Reading a minibinder's interface with pseudoazurin

A lysine sits at the end of a helix on the surface of pseudoazurin, offering a charged tip and a long hydrocarbon stem, and it lies beside a loop rich in methionine and leucine. This patch of the gammaproteobacterial protein is the target of a 73-residue minibinder with three helices and an acidic tail.

The target sequence is MFSKPLMLLLLTSLSSLAFAKEWQVQMLNYGAANEGGMIFQPAYIHADIGDTVTFIPTHSGHNAQSYVVPKEAKKWKTPLDKEYTLRLDQEGIHLYYCTPHLMMGMVGIIQVGEAKNLSVVQQKAPRLRSKMALKPARIDDLLAMIQAP

The starting binder is DDDIYEYLEKLLQDFEEYIREIGNLSPKEIARAFRKFFRFQRKFSRLFKRNGTNFEEVYDAFVEDDDDDDDDD

Structure prediction before any mutation:
Amino acid sequence: MFSKPLMLLLLTSLSSLAFAKEWQVQMLNYGAANEGGMIFQPAYIHADIGDTVTFIPTHSGHNAQSYVVPKEAKKWKTPLDKEYTLRLDQEGIHLYYCTPHLMMGMVGIIQVGEAKNLSVVQQKAPRLRSKMALKPARIDDLLAMIQAP
Amino acid sequence: DDDIYEYLEKLLQDFEEYIREIGNLSPKEIARAFRKFFRFQRKFSRLFKRNGTNFEEVYDAFVEDDDDDDDDD
Repeated sequence: MFSKPLMLLLLTSLSSLAFAKEWQVQMLNYGAANEGGMIFQPAYIHADIGDTVTFIPTHSGHNAQSYVVPKEAKKWKTPLDKEYTLRLDQEGIHLYYCTPHLMMGMVGIIQVGEAKNLSVVQQKAPRLRSKMALKPARIDDLLAMIQAP
Repeated sequence: DDDIYEYLEKLLQDFEEYIREIGNLSPKEIARAFRKFFRFQRKFSRLFKRNGTNFEEVYDAFVEDDDDDDDDD
């Protein structure tokens, strides 16, 4: 038995539902002048649980591979030169890189909600940074963008 | 046929082009970059011989390798 006030409550409840966002990350050989190439664009994302991130092979030669993931998440690796959609079901930080281009500084961060695993990221990031022959400051910049709990 | 040498040669070409694209690296920064690249090349070749033909497994081993010997400037 639905009255007019109950129907209005149901309609307003439905109108306040948030929709999951579909993020897109392009994998590029070229960036802005003096930035160098081999980049994920955007390189930093602050997403919410339920969002997705699609890696787009805009230029050839790239994939994305996780180095650190949220505690309950599985590590992931996208196939080379393929569009791939990652579903974000766990709060925390994904620190990731392009498998063949880590040395050239091709790194990114996806933050999902609160940075629950920030201490793990901070502990492990130096080893990843040590593998970067060029543009190691990119990982420093990404770490500085993390929204601390 | 062994694809590792062709792969590493292409990677070196990409690395050199990237240095030129950046365009504002000092000689010291360029020297550091090549030291890291050739160290990677030696490690990659050695790991590939030990672990077989899977490039992904070799990259995983390289990333997890302890690099305490390297100083970042």

All structures and effects here are computational, so a prediction, and never an assay, decides how each candidate fares. Every candidate makes substitutions in the incumbent, the best binder so far, and is compared with it.

In the starting model, the binder's first two helices lie against target residues M103, M104, A133 and L134. Its third helix runs past the target's Y67, K77, Y97 and R127 and meets the lysine, K131.

Binder I19 packs against target L134, binder K43 sits near the like charge of target K131, and binder F62 both rests on K131 and hydrogen-bonds to it through the backbone. What does I19→L + K43→E + F62→R do to binding? It is predicted to impair it severely, and no reliable complex emerges. Glutamate might ease one repulsion while arginine creates another and removes a ring, but the three effects cannot be separated.

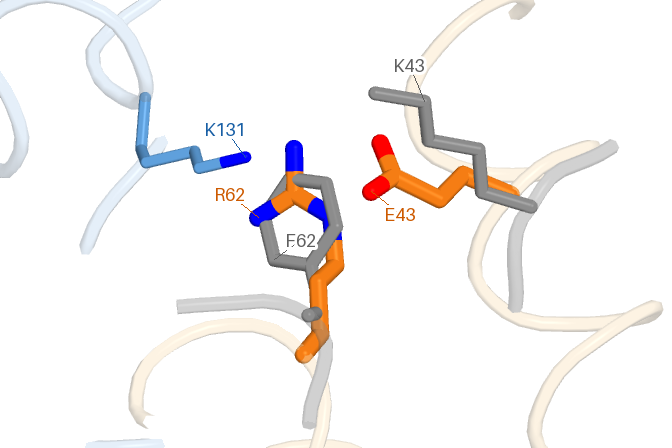
F62→R and K43→E are shown near target K131, with old side chains in gray, new ones in orange and target residues in blue. Here and below, any dashes link polar atoms that lie close in one sampled model; some don't hold up in repeat predictions, and the text doesn't count them.

D60, in the binder's third helix, hydrogen-bonds to target Q65 and forms a salt bridge with target K77. Is the D60→H variant a stronger binder? No, it is predicted to be far weaker, with no dependable placement on the target. Histidine is bulkier and mostly uncharged, so it probably cannot replace a carboxylate that serves both partners.

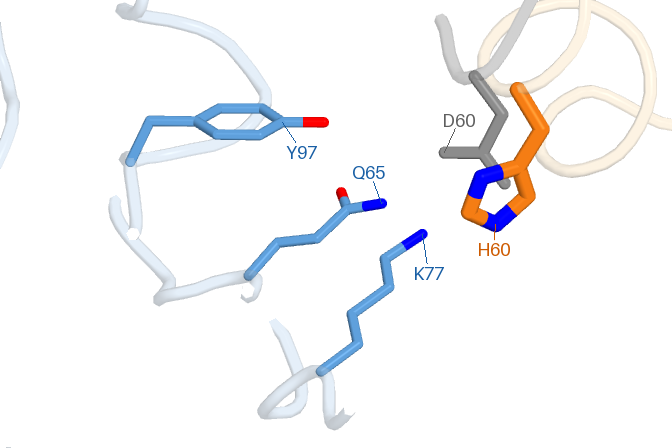
D60→H is shown with target Q65, K77 and Y97.

E21, in the first helix, only grazes the target loop at N29, Y30 and G37. True or false: E21→L would outperform the incumbent. False, the two are predicted to tie, and the incumbent stays. Leucine brushes the same residues and G36, while small packing gains appear elsewhere, including binder L11 against target P100. This edge position seems not to need its charge.

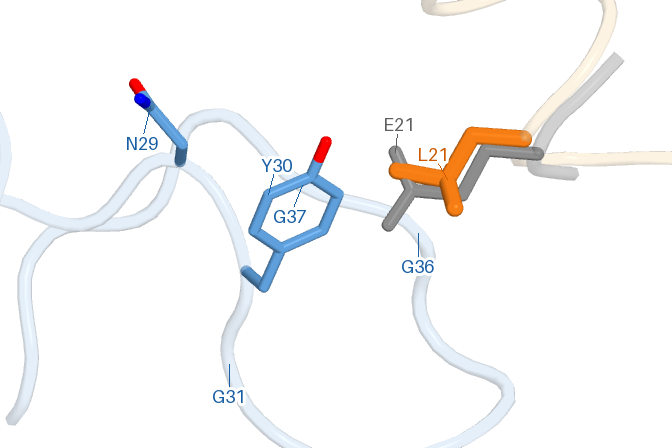
E21→L is shown beside target N29, Y30, G31, G36 and G37.

Binder L11 lightly touches target P100 and M104, E21 skims its loop, and E56 packs and pairs charges with target K77. What is the verdict on L11→F + E21→D + E56→P? Very unfavourable, as the prediction finds no convincing complex. Proline removes a salt bridge and may distort the third helix, though crowding by phenylalanine or the shorter aspartate could also contribute.

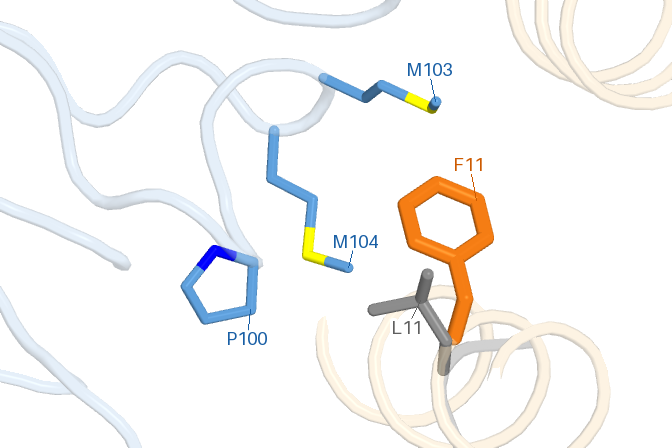
L11→F is shown with target P100, M103 and M104.

Binder V63 nestles against target Y67 and Y97, while E21 and the loop residue N24 sit at the fringe, the latter just reaching target N34. Does E21→T + N24→K + V63→F impair binding? Yes, the predicted loss is large, and the binder has no trustworthy pose. A ring may be too big for the space valine fills, but no candidate tests that alone.

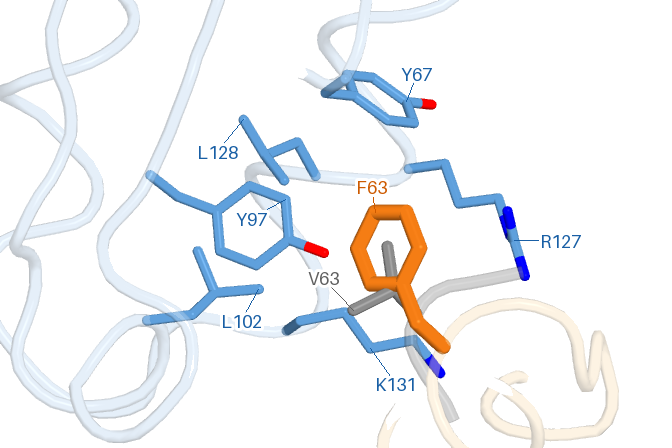
V63→F is shown among target Y67, Y97, L102, R127, L128 and K131.

Binder F62, in the third helix, lays its ring on target K131. What does F62→M do to binding? The prediction is that it impairs it. Methionine hardly reaches K131 and the backbone hydrogen bond disappears, although binder D14 gains packing on target M104. A flexible chain probably covers the lysine's stem less well than a flat ring does.

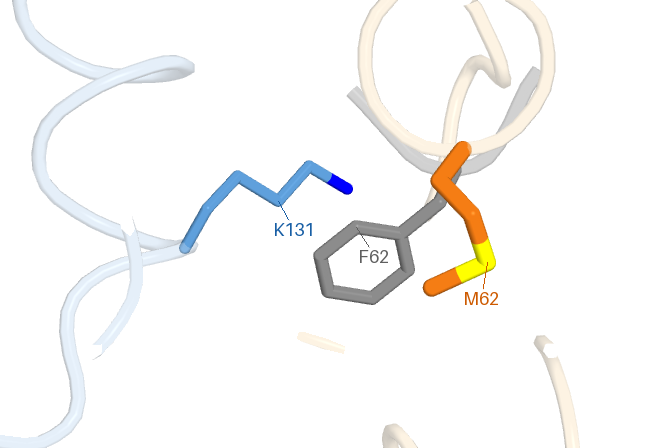
F62→M is shown next to target K131.

L25, in the loop after the binder's first helix, makes only glancing contact with target L134. Is the L25→E variant a stronger binder? No, it is expected to be much weaker, and no credible complex forms in the model. So light a contact hardly explains this. A charge may be unwelcome near the hydrophobic patch, or the leucine may support the binder's own fold.

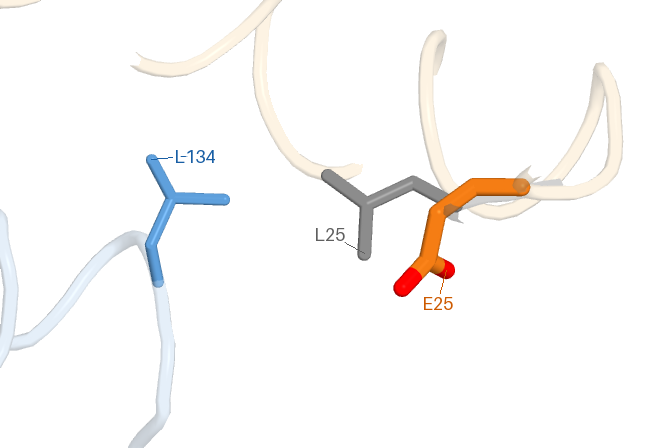
L25→E, laid onto the earlier design's pose, is shown near target L134.

F15, in the binder's first helix, packs against target M104, A133 and L134. True or false: F15→W would outperform the incumbent. False, it is predicted to underperform. Tryptophan keeps those contacts and adds M103, but binder Y18 and K36 lose their hydrogen bonds to the backbone of target G37 and S130. The larger ring probably nudges its neighbours out of position.

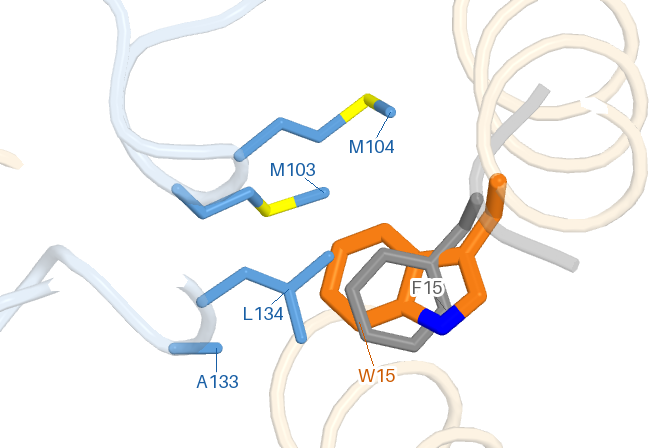
F15→W is shown against target M103, M104, A133 and L134.

E64, at the end of the third helix, holds target R127 through a salt bridge and a backbone hydrogen bond. What is the verdict on E64→P? Strongly unfavourable, with much weaker predicted binding and no settled pose. Proline removes the charge and constrains the backbone, and both changes plausibly disturb the pairing with arginine.

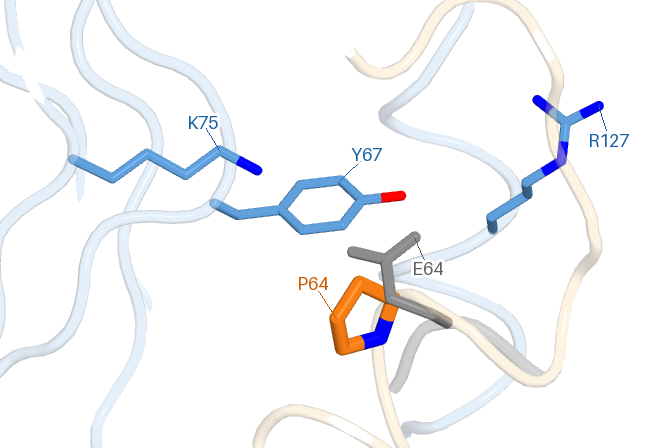
E64→P is shown with target Y67, K75 and R127.

Back at binder F62, with its ring on target K131, does F62→V impair binding? Yes, predicted binding falls. Valine scarcely meets K131 and loses the backbone hydrogen bond. New packing of binder V63 on target L102 and a salt bridge from binder D66 to target R127 do not compensate. As with methionine, being hydrophobic seems insufficient here without a broad face.

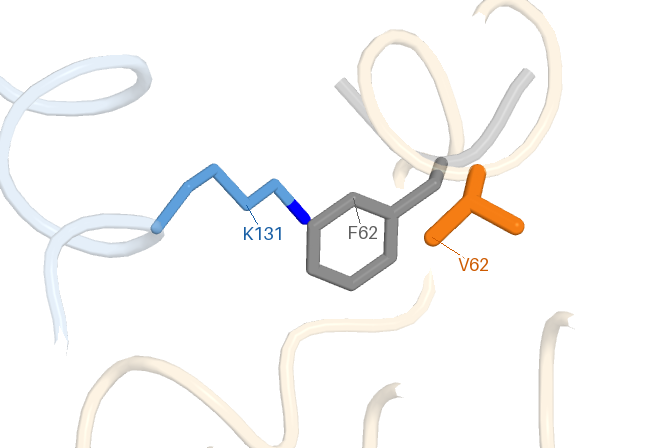
F62→V is shown next to target K131.

L11, in the binder's first helix, just brushes target P100 and M104. What does L11→G do to binding? It is predicted to impair it sharply, leaving no reliable pose. The slight contacts do not account for so large a loss. Glycine favours helices poorly and may leave a gap in the binder's own packing.

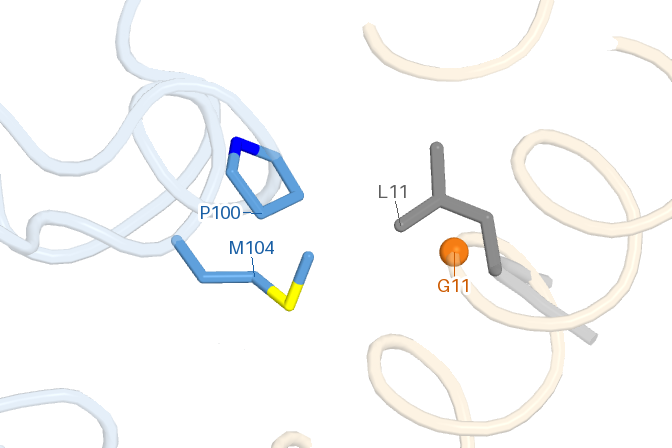
L11→G is shown with target P100 and M104.

Binder Y7 grazes target P100, L25 grazes target L134, and F40, in the second helix, packs on target M103. Is the Y7→D + L25→R + F40→I variant a stronger binder? No, it is modelled as far weaker, without a convincing complex. Position 25 again receives a charge, now of the opposite sign, but the simultaneous loss of two aromatic rings prevents assigning blame.

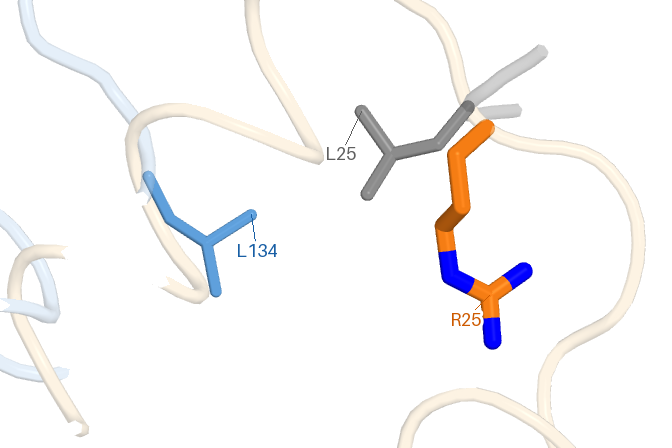
L25→R, laid onto the earlier design's pose, is shown near target L134.

Consider again binder E64, the partner of target R127. True or false: E64→H would outperform the incumbent. False, it would underperform in the prediction. Histidine makes no lasting contact with the target. Together with the proline result, this suggests that the acid matters, and that proline's backbone constraint adds a further cost.

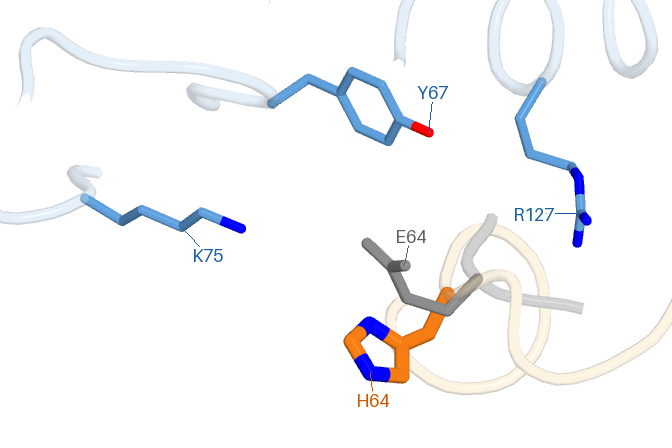
E64→H is shown with target Y67, K75 and R127.

F37, in the binder's second helix, packs against target M103. What is the verdict on F37→L? Unfavourable, with weaker predicted binding. Leucine still touches M103, and binder Y59 gains a hydrogen bond to the backbone of target T99, so the contacts alone do not explain the drop. An aromatic ring may simply fit the methionine, or the binder's core, better.

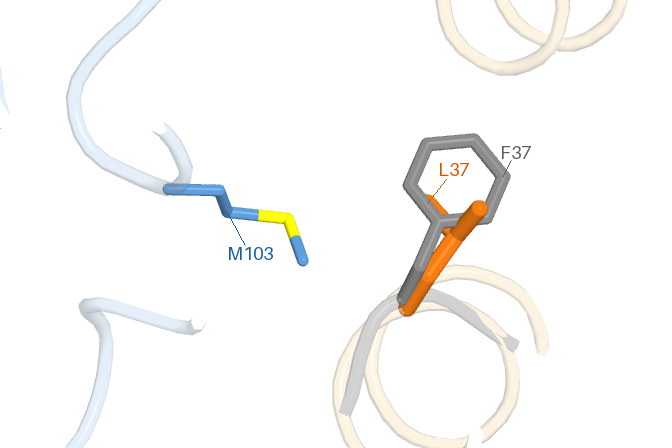
F37→L is shown against target M103.

The incumbent still has F62 resting on target K131. Does F62→W impair binding? No, it is predicted to improve it, and this candidate becomes the incumbent. Tryptophan keeps the packing and backbone hydrogen bond with K131 and also reaches target L102, while binder F15 gains contact with target M103. With methionine and valine both falling short, the likely preference is for a broad aromatic surface along the lysine.

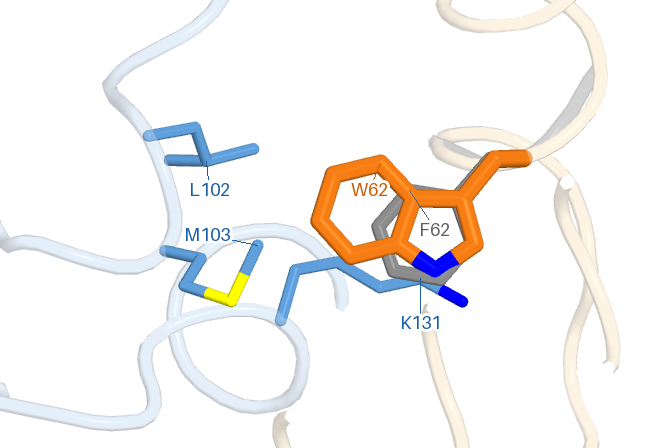
F62→W is shown with target L102, M103 and K131.

D69, in the binder's acidic tail, has no persistent contact with the target. What does D69→L do to binding? It has essentially no predicted effect, so the incumbent keeps its aspartate. Leucine does pack on target R127, but one such contact from a presumably mobile tail may be worth little.

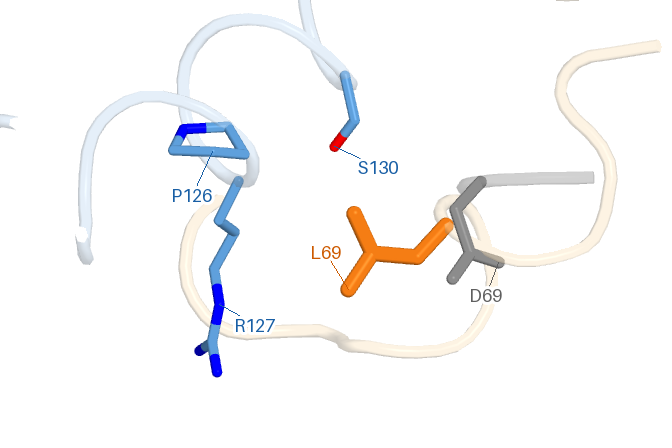
D69→L is shown near target P126, R127 and S130.

Binder Y18, in the first helix, packs on target G36, G37, M38, M104 and L134 and hydrogen-bonds to the backbone of G37 and M104. In the tail, D65 makes a backbone hydrogen bond to target K131, and D69 has no steady partner. Is the Y18→L + D65→S + D69→L variant a stronger binder? Yes, it is predicted to be stronger, and all three substitutions join W62 in the new incumbent.

Binder L18 keeps the tyrosine's packing without its hydrogen bonds. S65 hydrogen-bonds to target R127 and K131, while L69 packs on target K131 and A133 and pairs backbone to backbone with S130. Binder D14 gains packing on target M38 and M104 and a hydrogen bond to H101. In exchange, binder K36 loses its bond to target S130, W62 leaves target L102, and D68 leaves target K131. The tail seems to settle along the target, but no single substitution can take the credit. D69→L was neutral alone, so any benefit from it probably depends on the others.

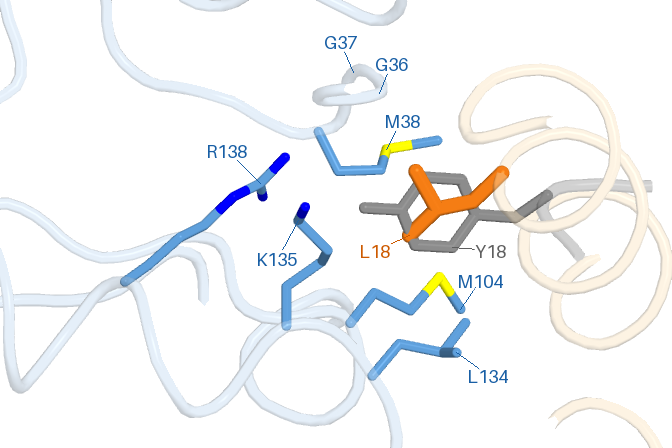
Y18→L is shown with target G36, G37, M38, M104, L134, K135 and R138.

The best design overall carries Y18→L + F62→W + D65→S + D69→L. It has a confidently modelled interface and is predicted to bind far better than the starting binder.

Its sequence is DDDIYEYLEKLLQDFEELIREIGNLSPKEIARAFRKFFRFQRKFSRLFKRNGTNFEEVYDAWVESDDDLDDDD

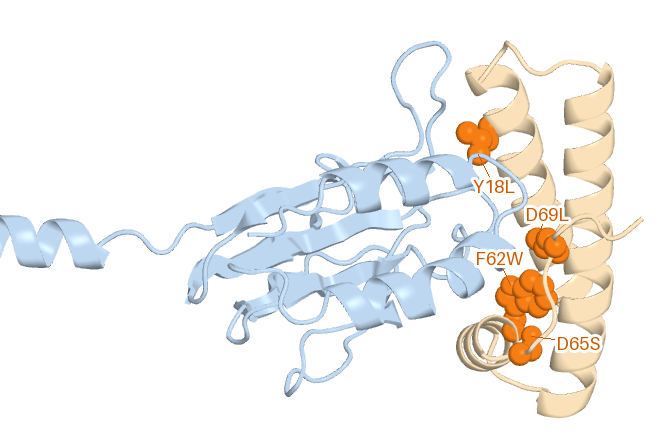
The final complex shows the target in pale blue and the binder in pale orange, with side chains that differ from the start as orange spheres.

For this target, the predictions favor a closely fitted hydrophobic face over M103, M104, A133 and L134, supplied by binder F15, L18, I19, A33, F37 and F40. Phenylalanine does better than tryptophan at 15 and better than leucine at 37. Target K131 is best met by a broad aromatic at binder position 62, with tryptophan ahead of the others tried. Acids are favored at binder 60, facing target Q65 and K77, and at 64, near target R127, although D66 supplies that salt bridge in the final model. Binder V63 sits against target Y67 and Y97, and serine at 65 with leucine at 69 suits the stretch from target R127 to A133, at least in combination with L18.

The predictions argue against glycine at binder position 11, a charge at 25, proline at 64, histidine in place of the acids at 60 and 64, and non-aromatic residues at 62. They also favor keeping L11 and L25, whose light touch on the target understates the predicted cost of the single substitutions tried there.